Reading a minibinder interface on a Uma2 family endonuclease

The starting design is a 65-residue minibinder that lies against a Uma2 family endonuclease from Polyangium, possibly a single domain of that protein.

Target: MNEPAHKLKYTFAEYVAYDEASEIKHEYVDGEIFAMAGSTARHSLLTTGMSSALSQALRDRGCRVFSPDMRIRVQETGLATYPDVSVVCGKLEFDPESSTTLTNPLLIAEVLSPSTEKYDRRQKFNHYRRIPTLREYLLVSQDERHIAHYTRNEDDTWTLRDVRLSQPLALRTLGVTLSLDDIYRGVFDD

Starting binder: EEYKLGKDFYYYPLKDENSDWYTFFLEYKDKNGETKIIILDIKGDTREEALEKFLEVYEEVKANR

A model of the two together, with the target as the first chain:
């Protein structure tokens, strides 16, 4: 009869209820719930800069740009998380078990921290690539003017470009170009 | 860990926690100098078996580069 003192596995519905009742955000990974850490000033500036640049560039593309408060789910793997920036073009699609969880981003951007960089480049990318609509994945450095830009190709391979300094960030799927100068404005000022 | 396979070819393996699949990321420079990533989900009873299958795909990619 005795159940474990601590529940180690949650259903997605249980996770959503727990996360929405909390004052902080959580990720859902393989049935487990993890609290998300707070942000640095640089992290916040870069998230805002990226969101602003995307919103301006995409205003006529039928796309909507979402803040870190928008939960997404990778339905194939079950991952649920809050990307720093996500973009949906066209109809918003939601998980059947959560009307507050998007399933169809075309673009995800993450601002890297030193503790998560390898995870974001490998494990998180491995989750996100399984989102059928995902075409662009951006990793934004906090330590230098550098964005790692992953673009899904027509043959389901990916092209990686390291965009640095004042080089243009060409979002080939969306047909727009972003300025690193705009995205990084003020980030390294003391 | 990233492993070098040959000039401008690298791979790194990941285990898919929810299946019998091993995922391999193959990174290489194409003829235009752009970095390409091929992601292969390969079924194998062991990592060594999955790696052998992956290496067959790598040889095809290398030949068609």
């Amino acid at each position: 009869m005795n159940e474990p003192a601590h529940k180690l596995k949650y259903t997605f519905a249980e996770y959503v209820a727990y996360d929405e009742a909390s004052e902080i955000k959580h990720e859902y990974v393989d049935g487990e719930i993890f609290a998300m850490a707070g942000s640095t000033a640089r992290h916040s500036l870069l998230t805002t800069g990226m969101s602003s640049a995307l919103s301006q560039a995409l205003r006529d593309r039928g796309c909507r740009v979402f803040s870190p408060d928008m939960r997404i789910r990778v339905q194939e793997t079950g991952l649920a998380t809050y990307p720093d920036v996500s973009v949906v073009c066209g109809k918003l699609e939601f998980d059947p078990e959560s009307s507050t969880t998007l399933t169809n981003p075309l673009l995800i951007a993450e601002v890297l921290s030193p503790s998560t960089e390898k995870y974001d480049r490998r494990q998180k990318f491995n989750h996100y690539r399984r989102i059928p609509t995902l075409r662009e994945y951006l990793l934004v450095s906090q330590d230098e003017r550098h964005i790692a830009h992953y673009t899904r190709n027509e043959d389901d391979t990916w092209t990686l470009r390291d965009v640095r300094l004042s080089q243009p960030l060409a979002l080939r799927t969306l047909g727009v170009t972003l300025s690193l100068d705009d995205i990084y404005r003020g980030v390294f000022d003391d | 860990e990233e492993y070098k396979l040959g000039k401008d070819f690298y791979y790194y393996p990941l285990k898919d926690e929810n299946s019998d699949w091993y995922t391999f990321f193959l990174e290489y420079k194409d003829k235009n100098g752009e970095t390409k990533i091929i992601i292969l989900d390969i079924k194998g009873d062991t990592r060594e078996e999955a790696l052998e299958k992956f290496l067959e795909v790598y040889e095809e990619v290398k030949a068609n580069r």

The binder's fourth strand pairs with a target strand, Thr35 and Ile37 making backbone hydrogen bonds to the target's Leu160 and Trp158. Binder residues Tyr12, Leu14, Phe25, Ile39 and Asp41 meet a target helix bearing Arg122, Phe125, Asn126, Arg129 and Arg130. Every structure here, and every gain, loss or tie, is a computational estimate rather than a measurement. Each mutant is compared with the reference, the best design so far, and substitutions always concern the binder.

1. Glu2 grazes the target's Arg122, Glu34 forms a salt bridge with its Arg172, and Asp41 bridges to Arg129 and Arg130. Is E2D+E34R+D41E good or bad for binding? Very bad, by prediction. No reliable complex emerges. Reversing a charge beside target arginines may contribute, but no substitution is isolated.

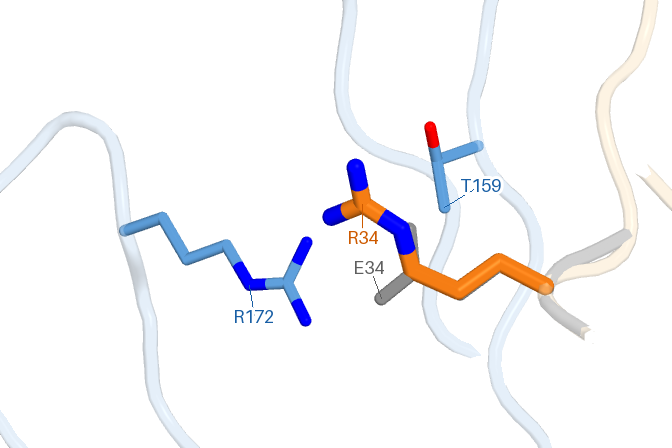
E34R overlaid on the earlier pose near Thr159 and Arg172, with the old side chain gray, the new orange and the target's residues blue. The close-ups each come from a single predicted structure, whose polar contacts are dashed; a bond that most other predictions lack is treated as absent in the text.

2. Ile37 rests against the target's Tyr150 and Trp158, Asp41 holds two arginines, and loop residue Asp16 has no lasting partner. Suppose D16E+I37P+D41S were introduced: what would happen? Binding would probably weaken greatly. The model finds no convincing placement. Proline lacks the backbone NH used in strand pairing and serine lacks the charge, so either could be responsible.

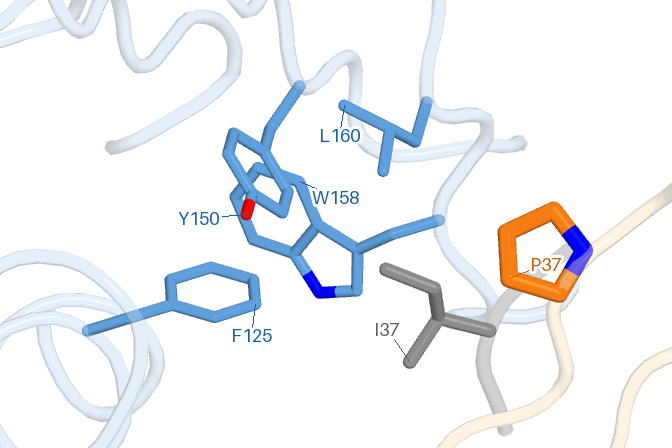
I37P overlaid on the earlier pose near the target's Tyr150 and Trp158.

3. Tyr12 leans on the target's Arg122, and Leu14 on Gln123 and Asn126. Should Y12G+L14Y+D16S be considered a gain-of-binding mutant? No, it is predicted to be neutral. Gly12 and Ser16 make no stable contact, but Tyr14 and the binder's Tyr11 now cover Arg122, perhaps replacing the lost ring.

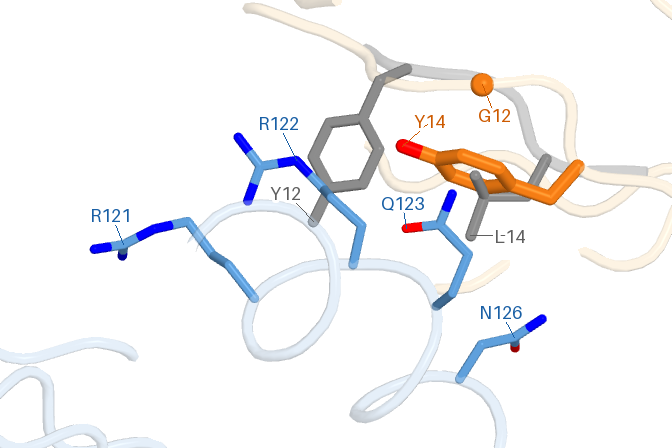
L14Y and Y12G beside the target's Arg122, Gln123 and Asn126.

4. Loop residue Asn18 brushes the target's Asp30, while Tyr12 meets the helix and Ile37 the strands. Is Y12L+N18H+I37F expected to keep, gain or lose binding? It is likely to lose a great deal. Yet Leu12 keeps Arg122, His18 reaches the target's Asp30 and Thr77, and Phe37 contacts Arg122 and Tyr150 with its backbone bond intact. These contacts do not explain the loss, though the ring may be too bulky.

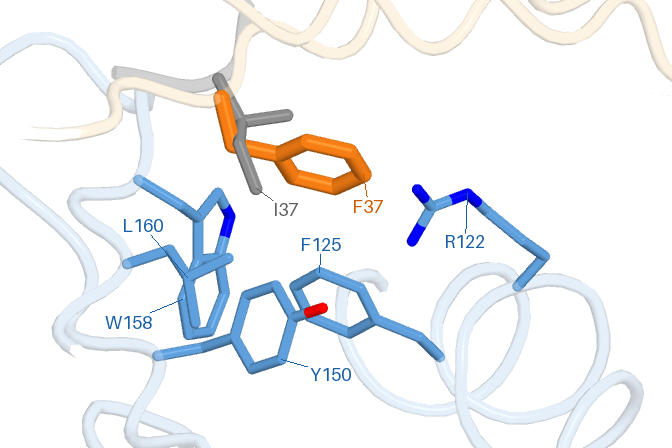
I37F among the target's Arg122, Tyr150 and Trp158.

5. Phe25 lies on the target's Phe125 and Asn126, Glu34 pairs with Arg172, and Glu1 is free. Is the interaction likely to be reinforced by E1R+F25D+E34D? No, it is likely to be badly undermined. Asp25 bridges to Arg122 and Asp34 to Arg161, while Arg1 stays free. The new salt bridges apparently cannot replace the nonpolar cover on Phe125.

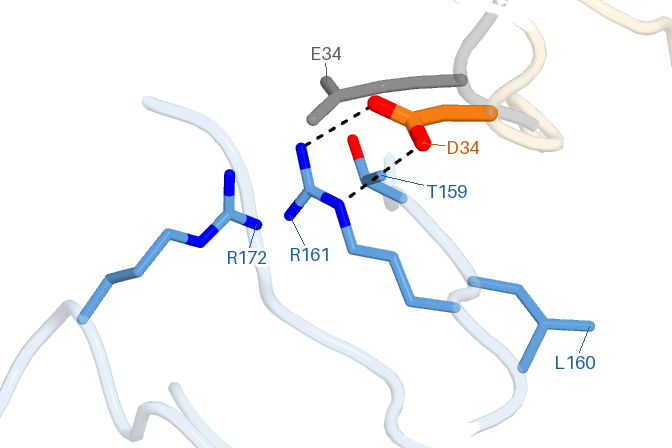
E34D near the target's Thr159, Arg161 and Arg172.

6. Glu2 skirts the target's Arg122, Phe25 covers Phe125, and Glu34 touches Thr159 and Arg172. What is the expected effect of E2Y+F25M+E34D? Essentially none. Tyr2 settles against Arg122, Asp34 again finds Arg161, and Met25 preserves both of the ring's contacts. Since E34D is tolerated here, the previous loss probably came from F25D.

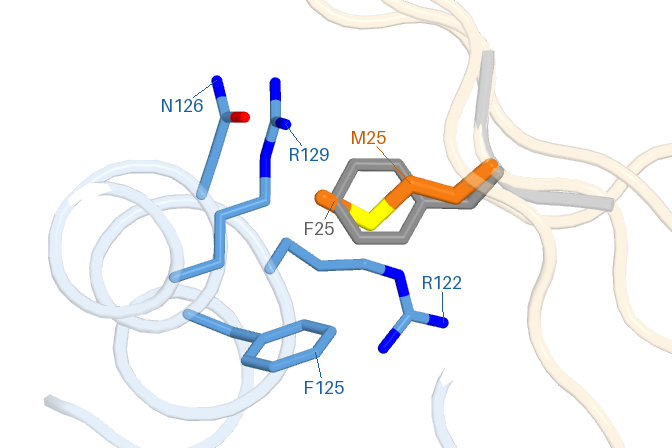
F25M beside the target's Phe125 and Asn126.

7. Phe25 and Ile39 both press on the target's Phe125, and Glu34 holds Arg172. Good or bad for binding: F25E+E34K+I39L? Very bad, the prediction says. Leu39 retains Phe125 and Arg129, but Glu25 leaves Phe125 for a salt bridge with Arg122, and Lys34 sits near the like-charged Arg161. Lost packing and repulsion are both plausible causes.

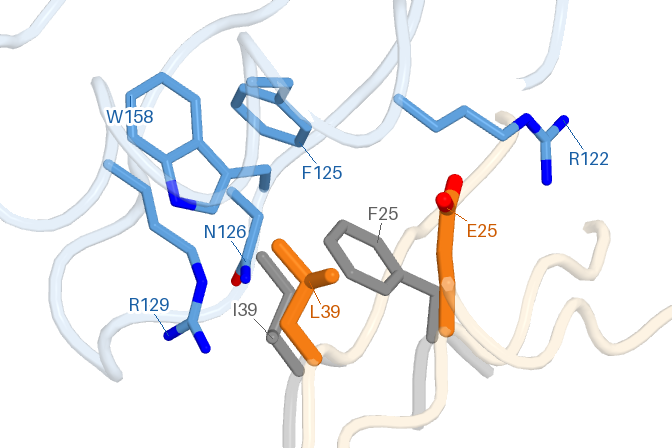
I39L and F25E near the target's Arg122, Phe125 and Arg129.

8. Thr35 pairs with the target's Leu160, Ile39 spans Phe125 and Arg129, and Glu1 has no partner. What if E1K+T35I+I39V were introduced? Binding would probably weaken. Ile35 keeps the pairing and Lys1 stays free, but the shorter Val39 misses Phe125, and Ile37 slips off Trp158. Thinner nonpolar packing may be the cost.

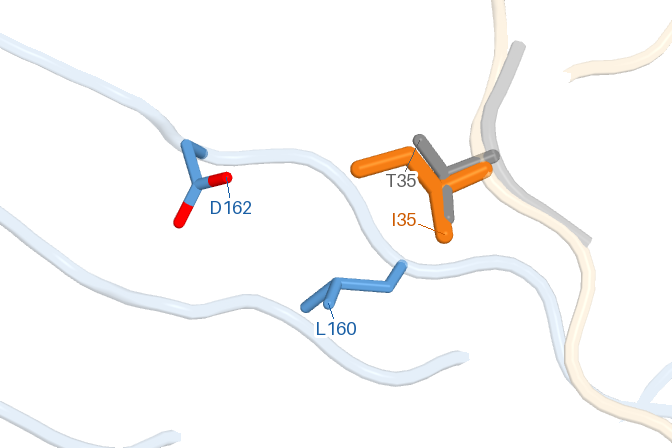
T35I beside the target's Leu160 and Asp162.

9. Along the pairing strand, Lys36 touches the target's Thr159, Ile37 its Tyr150, and Ile39 its Phe125. Does K36Y+I37V+I39Q count as a gain? No, a large loss is predicted. No trustworthy pose remains. Shrinking one isoleucine and making the other polar could spoil the nonpolar center of the interface.

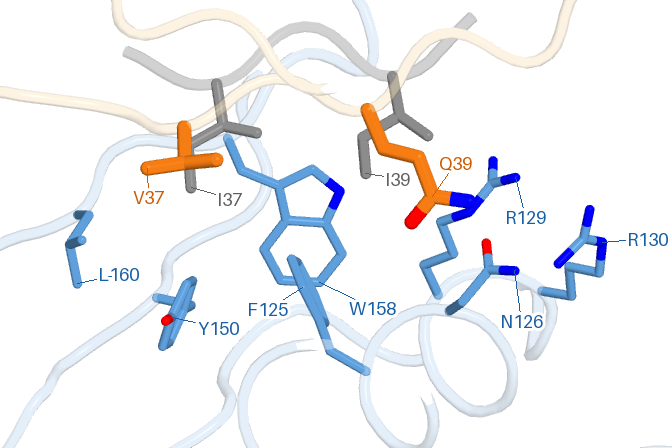
I37V and I39Q overlaid on the earlier pose near the target's Phe125, Arg129, Tyr150 and Trp158.

10. Glu2 only grazes the target's Arg122, Asp16 is unengaged, and Thr23, on the third strand, skims Asn126, Arg129 and Arg130. Would E2T+D16N+T23S keep, gain or lose binding? It is likely to gain, and it becomes the reference. Thr2 hydrogen-bonds to Arg122, Asn16 to Asn126, and Ser23 to Arg129 and Arg130. Small polar groups seem to suit this helix, though the three share the credit.

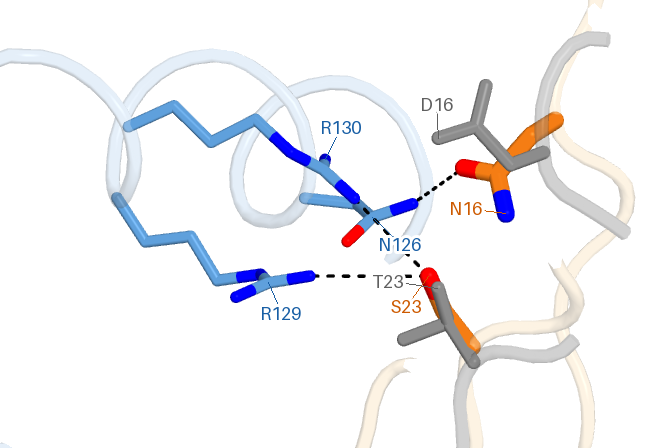
T23S and D16N beside the target's Asn126, Arg129 and Arg130.

11. Leu14 now touches the target's Arg122, Gln123 and Asn126, Asp41 holds its arginine pair, and Ser19 is free. Is the interaction reinforced by L14I+S19T+D41E? No, it is likely left as is. Ile14 and Glu41 keep the same partners and Thr19 finds none, as might be expected of conservative substitutions.

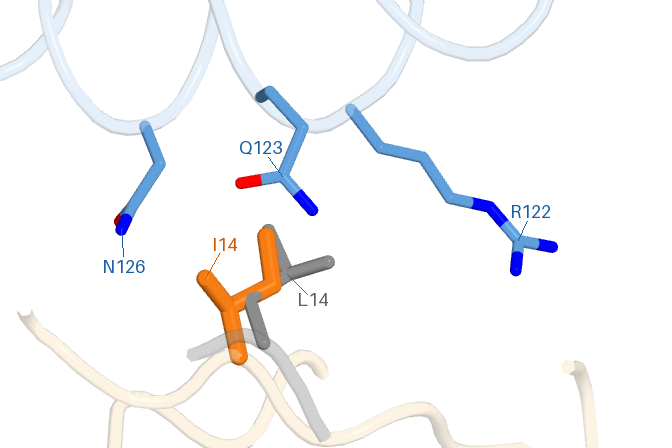
L14I against the target's Arg122, Gln123 and Asn126.

12. Asn18 lightly meets the target's Asp30, Ile38 rests on Thr157, and Asp41 bridges to Arg129 and Arg130. In short, what should N18T+I38F+D41E do? It is expected to have little effect. Thr18 sits against the target's Asp30, Phe38 stays on Thr157, and Glu41 keeps both bridges. The binder's Lys15 and Glu17 gain hydrogen bonds while Ser23 loses one, changes that may roughly cancel.

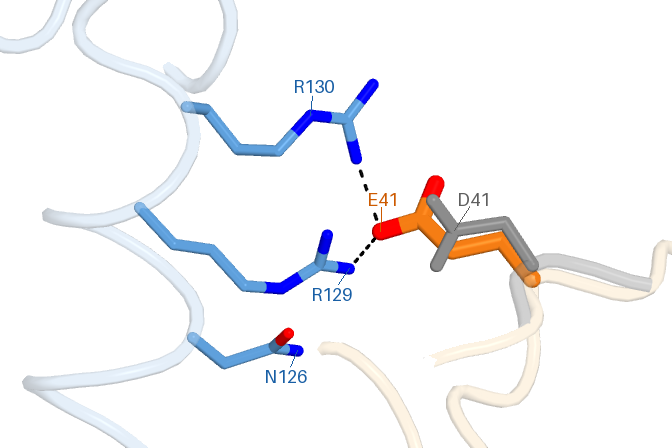
D41E facing the target's Arg129 and Arg130.

13. Thr2 hydrogen-bonds to the target's Arg122, Leu14 lies along its helix, and Glu17 touches its Asp30. Is T2S+L14T+E17L good or bad? Bad for predicted binding. All three new side chains barely reach those partners. Position 14 may need more bulk than threonine offers, although the lost hydrogen bond could matter too.

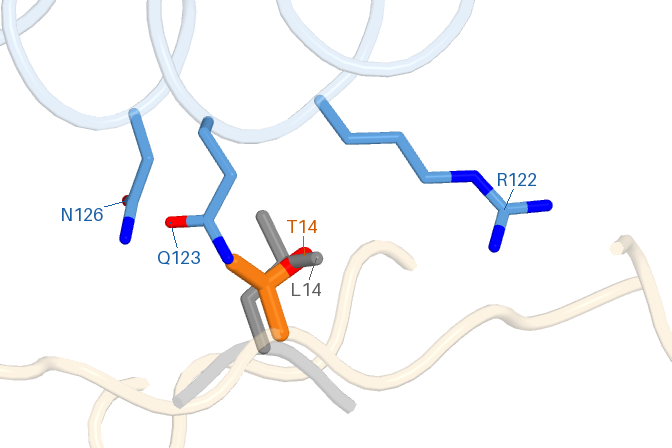
L14T near the target's Arg122, Gln123 and Asn126.

14. Ile38 contacts the target's Thr157, while helix residue Leu51 and terminal Arg65 have no steady partner. Suppose I38A+L51F+R65V were made: how would binding respond? Probably with little change. Ala38 scarcely reaches Thr157 and the other two remain unengaged, suggesting that a large side chain at 38 is dispensable.

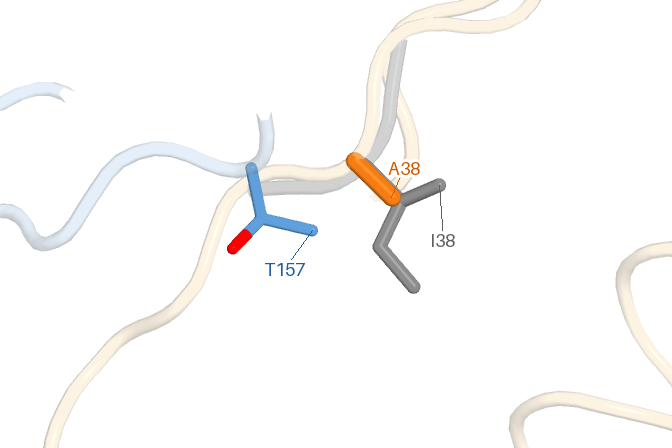
I38A beside the target's Thr157.

15. Thr2 bonds to the target's Arg122, Thr35 to Leu160, and Asp41 to Arg129 and Arg130. Should T2D+T35Y+D41W be called a gain-of-binding mutant? No, it is predicted to lose heavily. No credible complex is found. Tryptophan cannot form the salt bridges and both rings add bulk, but the cause is unresolved.

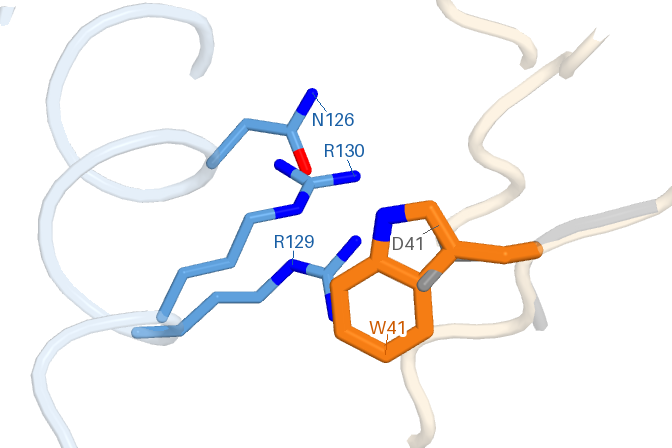
D41W overlaid on the earlier pose near the target's Arg129 and Arg130.

16. Leu14 sits on the target's helix, Ile38 on its Thr157, and loop residue Ile42 has no regular contact. Will L14I+I38A+I42T keep, gain or lose binding? It is likely to gain, and it becomes the reference. Ile14 keeps its partners, Ala38 nearly leaves Thr157, Thr42 stays free, and the binder's Asn16 adds a hydrogen bond to Arg130. L14I and I38A each appeared in neutral mutants, so I42T or the combination may help indirectly.

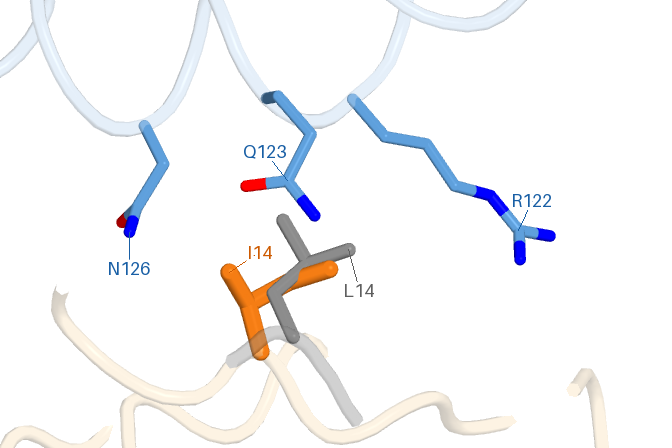
L14I alongside the target's Arg122, Gln123 and Asn126.

17. Glu17 now hydrogen-bonds to the target's His127, Trp21 brushes Arg130, and Asp41 holds both arginines. Is the interaction likely to be reinforced by E17A+W21V+D41E? No, it is likely undermined. Ala17 trades its hydrogen bond for contact with the target's Asp30, Val21 loses touch, and Phe25 leaves Arg129. Glu41 keeps its bridges and was tolerated in two mutants, so the loop substitutions are the likelier cause.

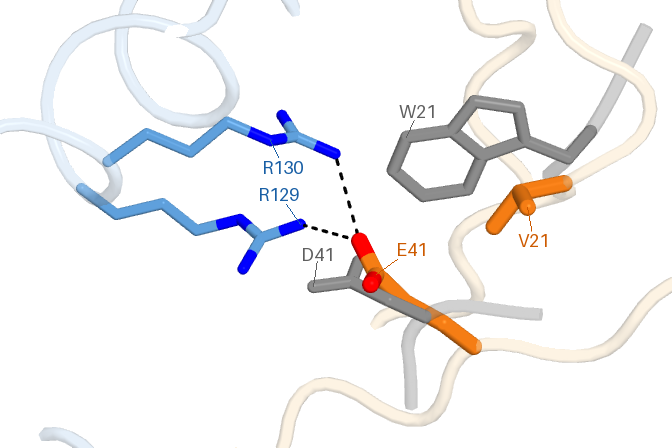
D41E and W21V near the target's Arg129 and Arg130.

The best design overall is mutant 16, which carries E2T+L14I+D16N+T23S+I38A+I42T. It has a confidently modelled interface and is predicted to bind better than the start.

Final binder: ETYKLGKDFYYYPIKNENSDWYSFFLEYKDKNGETKIAILDTKGDTREEALEKFLEVYEEVKANR

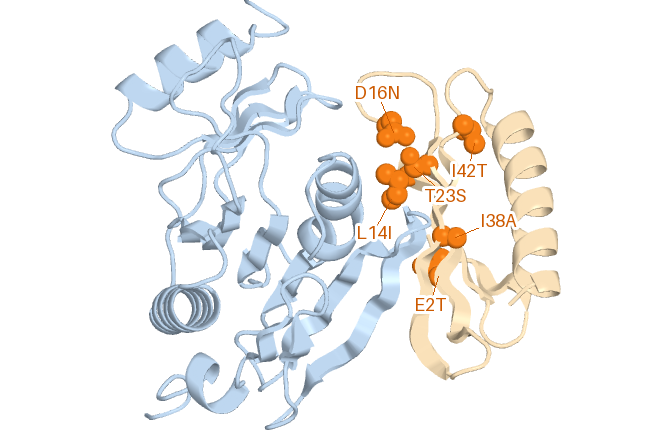
The final complex, with the target pale blue, the binder pale orange and side chains that differ from the start as orange spheres.

The predictions favor a binder that pairs its backbone at 35 and 37 with the target's Leu160 and Trp158, with isoleucine at 37 against Tyr150. Toward the target's helix, they favor leucine or isoleucine at 14, phenylalanine or methionine at 25 over Phe125, and isoleucine at 39. Around this center they favor polar partners: Thr2 for Arg122, Asn16 for Asn126 and Arg130, Glu17 for His127, and Ser23 for Arg129 and Arg130. Acids suit 34, near Arg161 and Arg172, and 41, facing Arg129 and Arg130, while 38 can be small. They disfavor an acid at 25, a positive charge at 34, an uncharged residue at 41, proline at 37 and shorter side chains at 14 or 39, though each was tested only alongside other substitutions.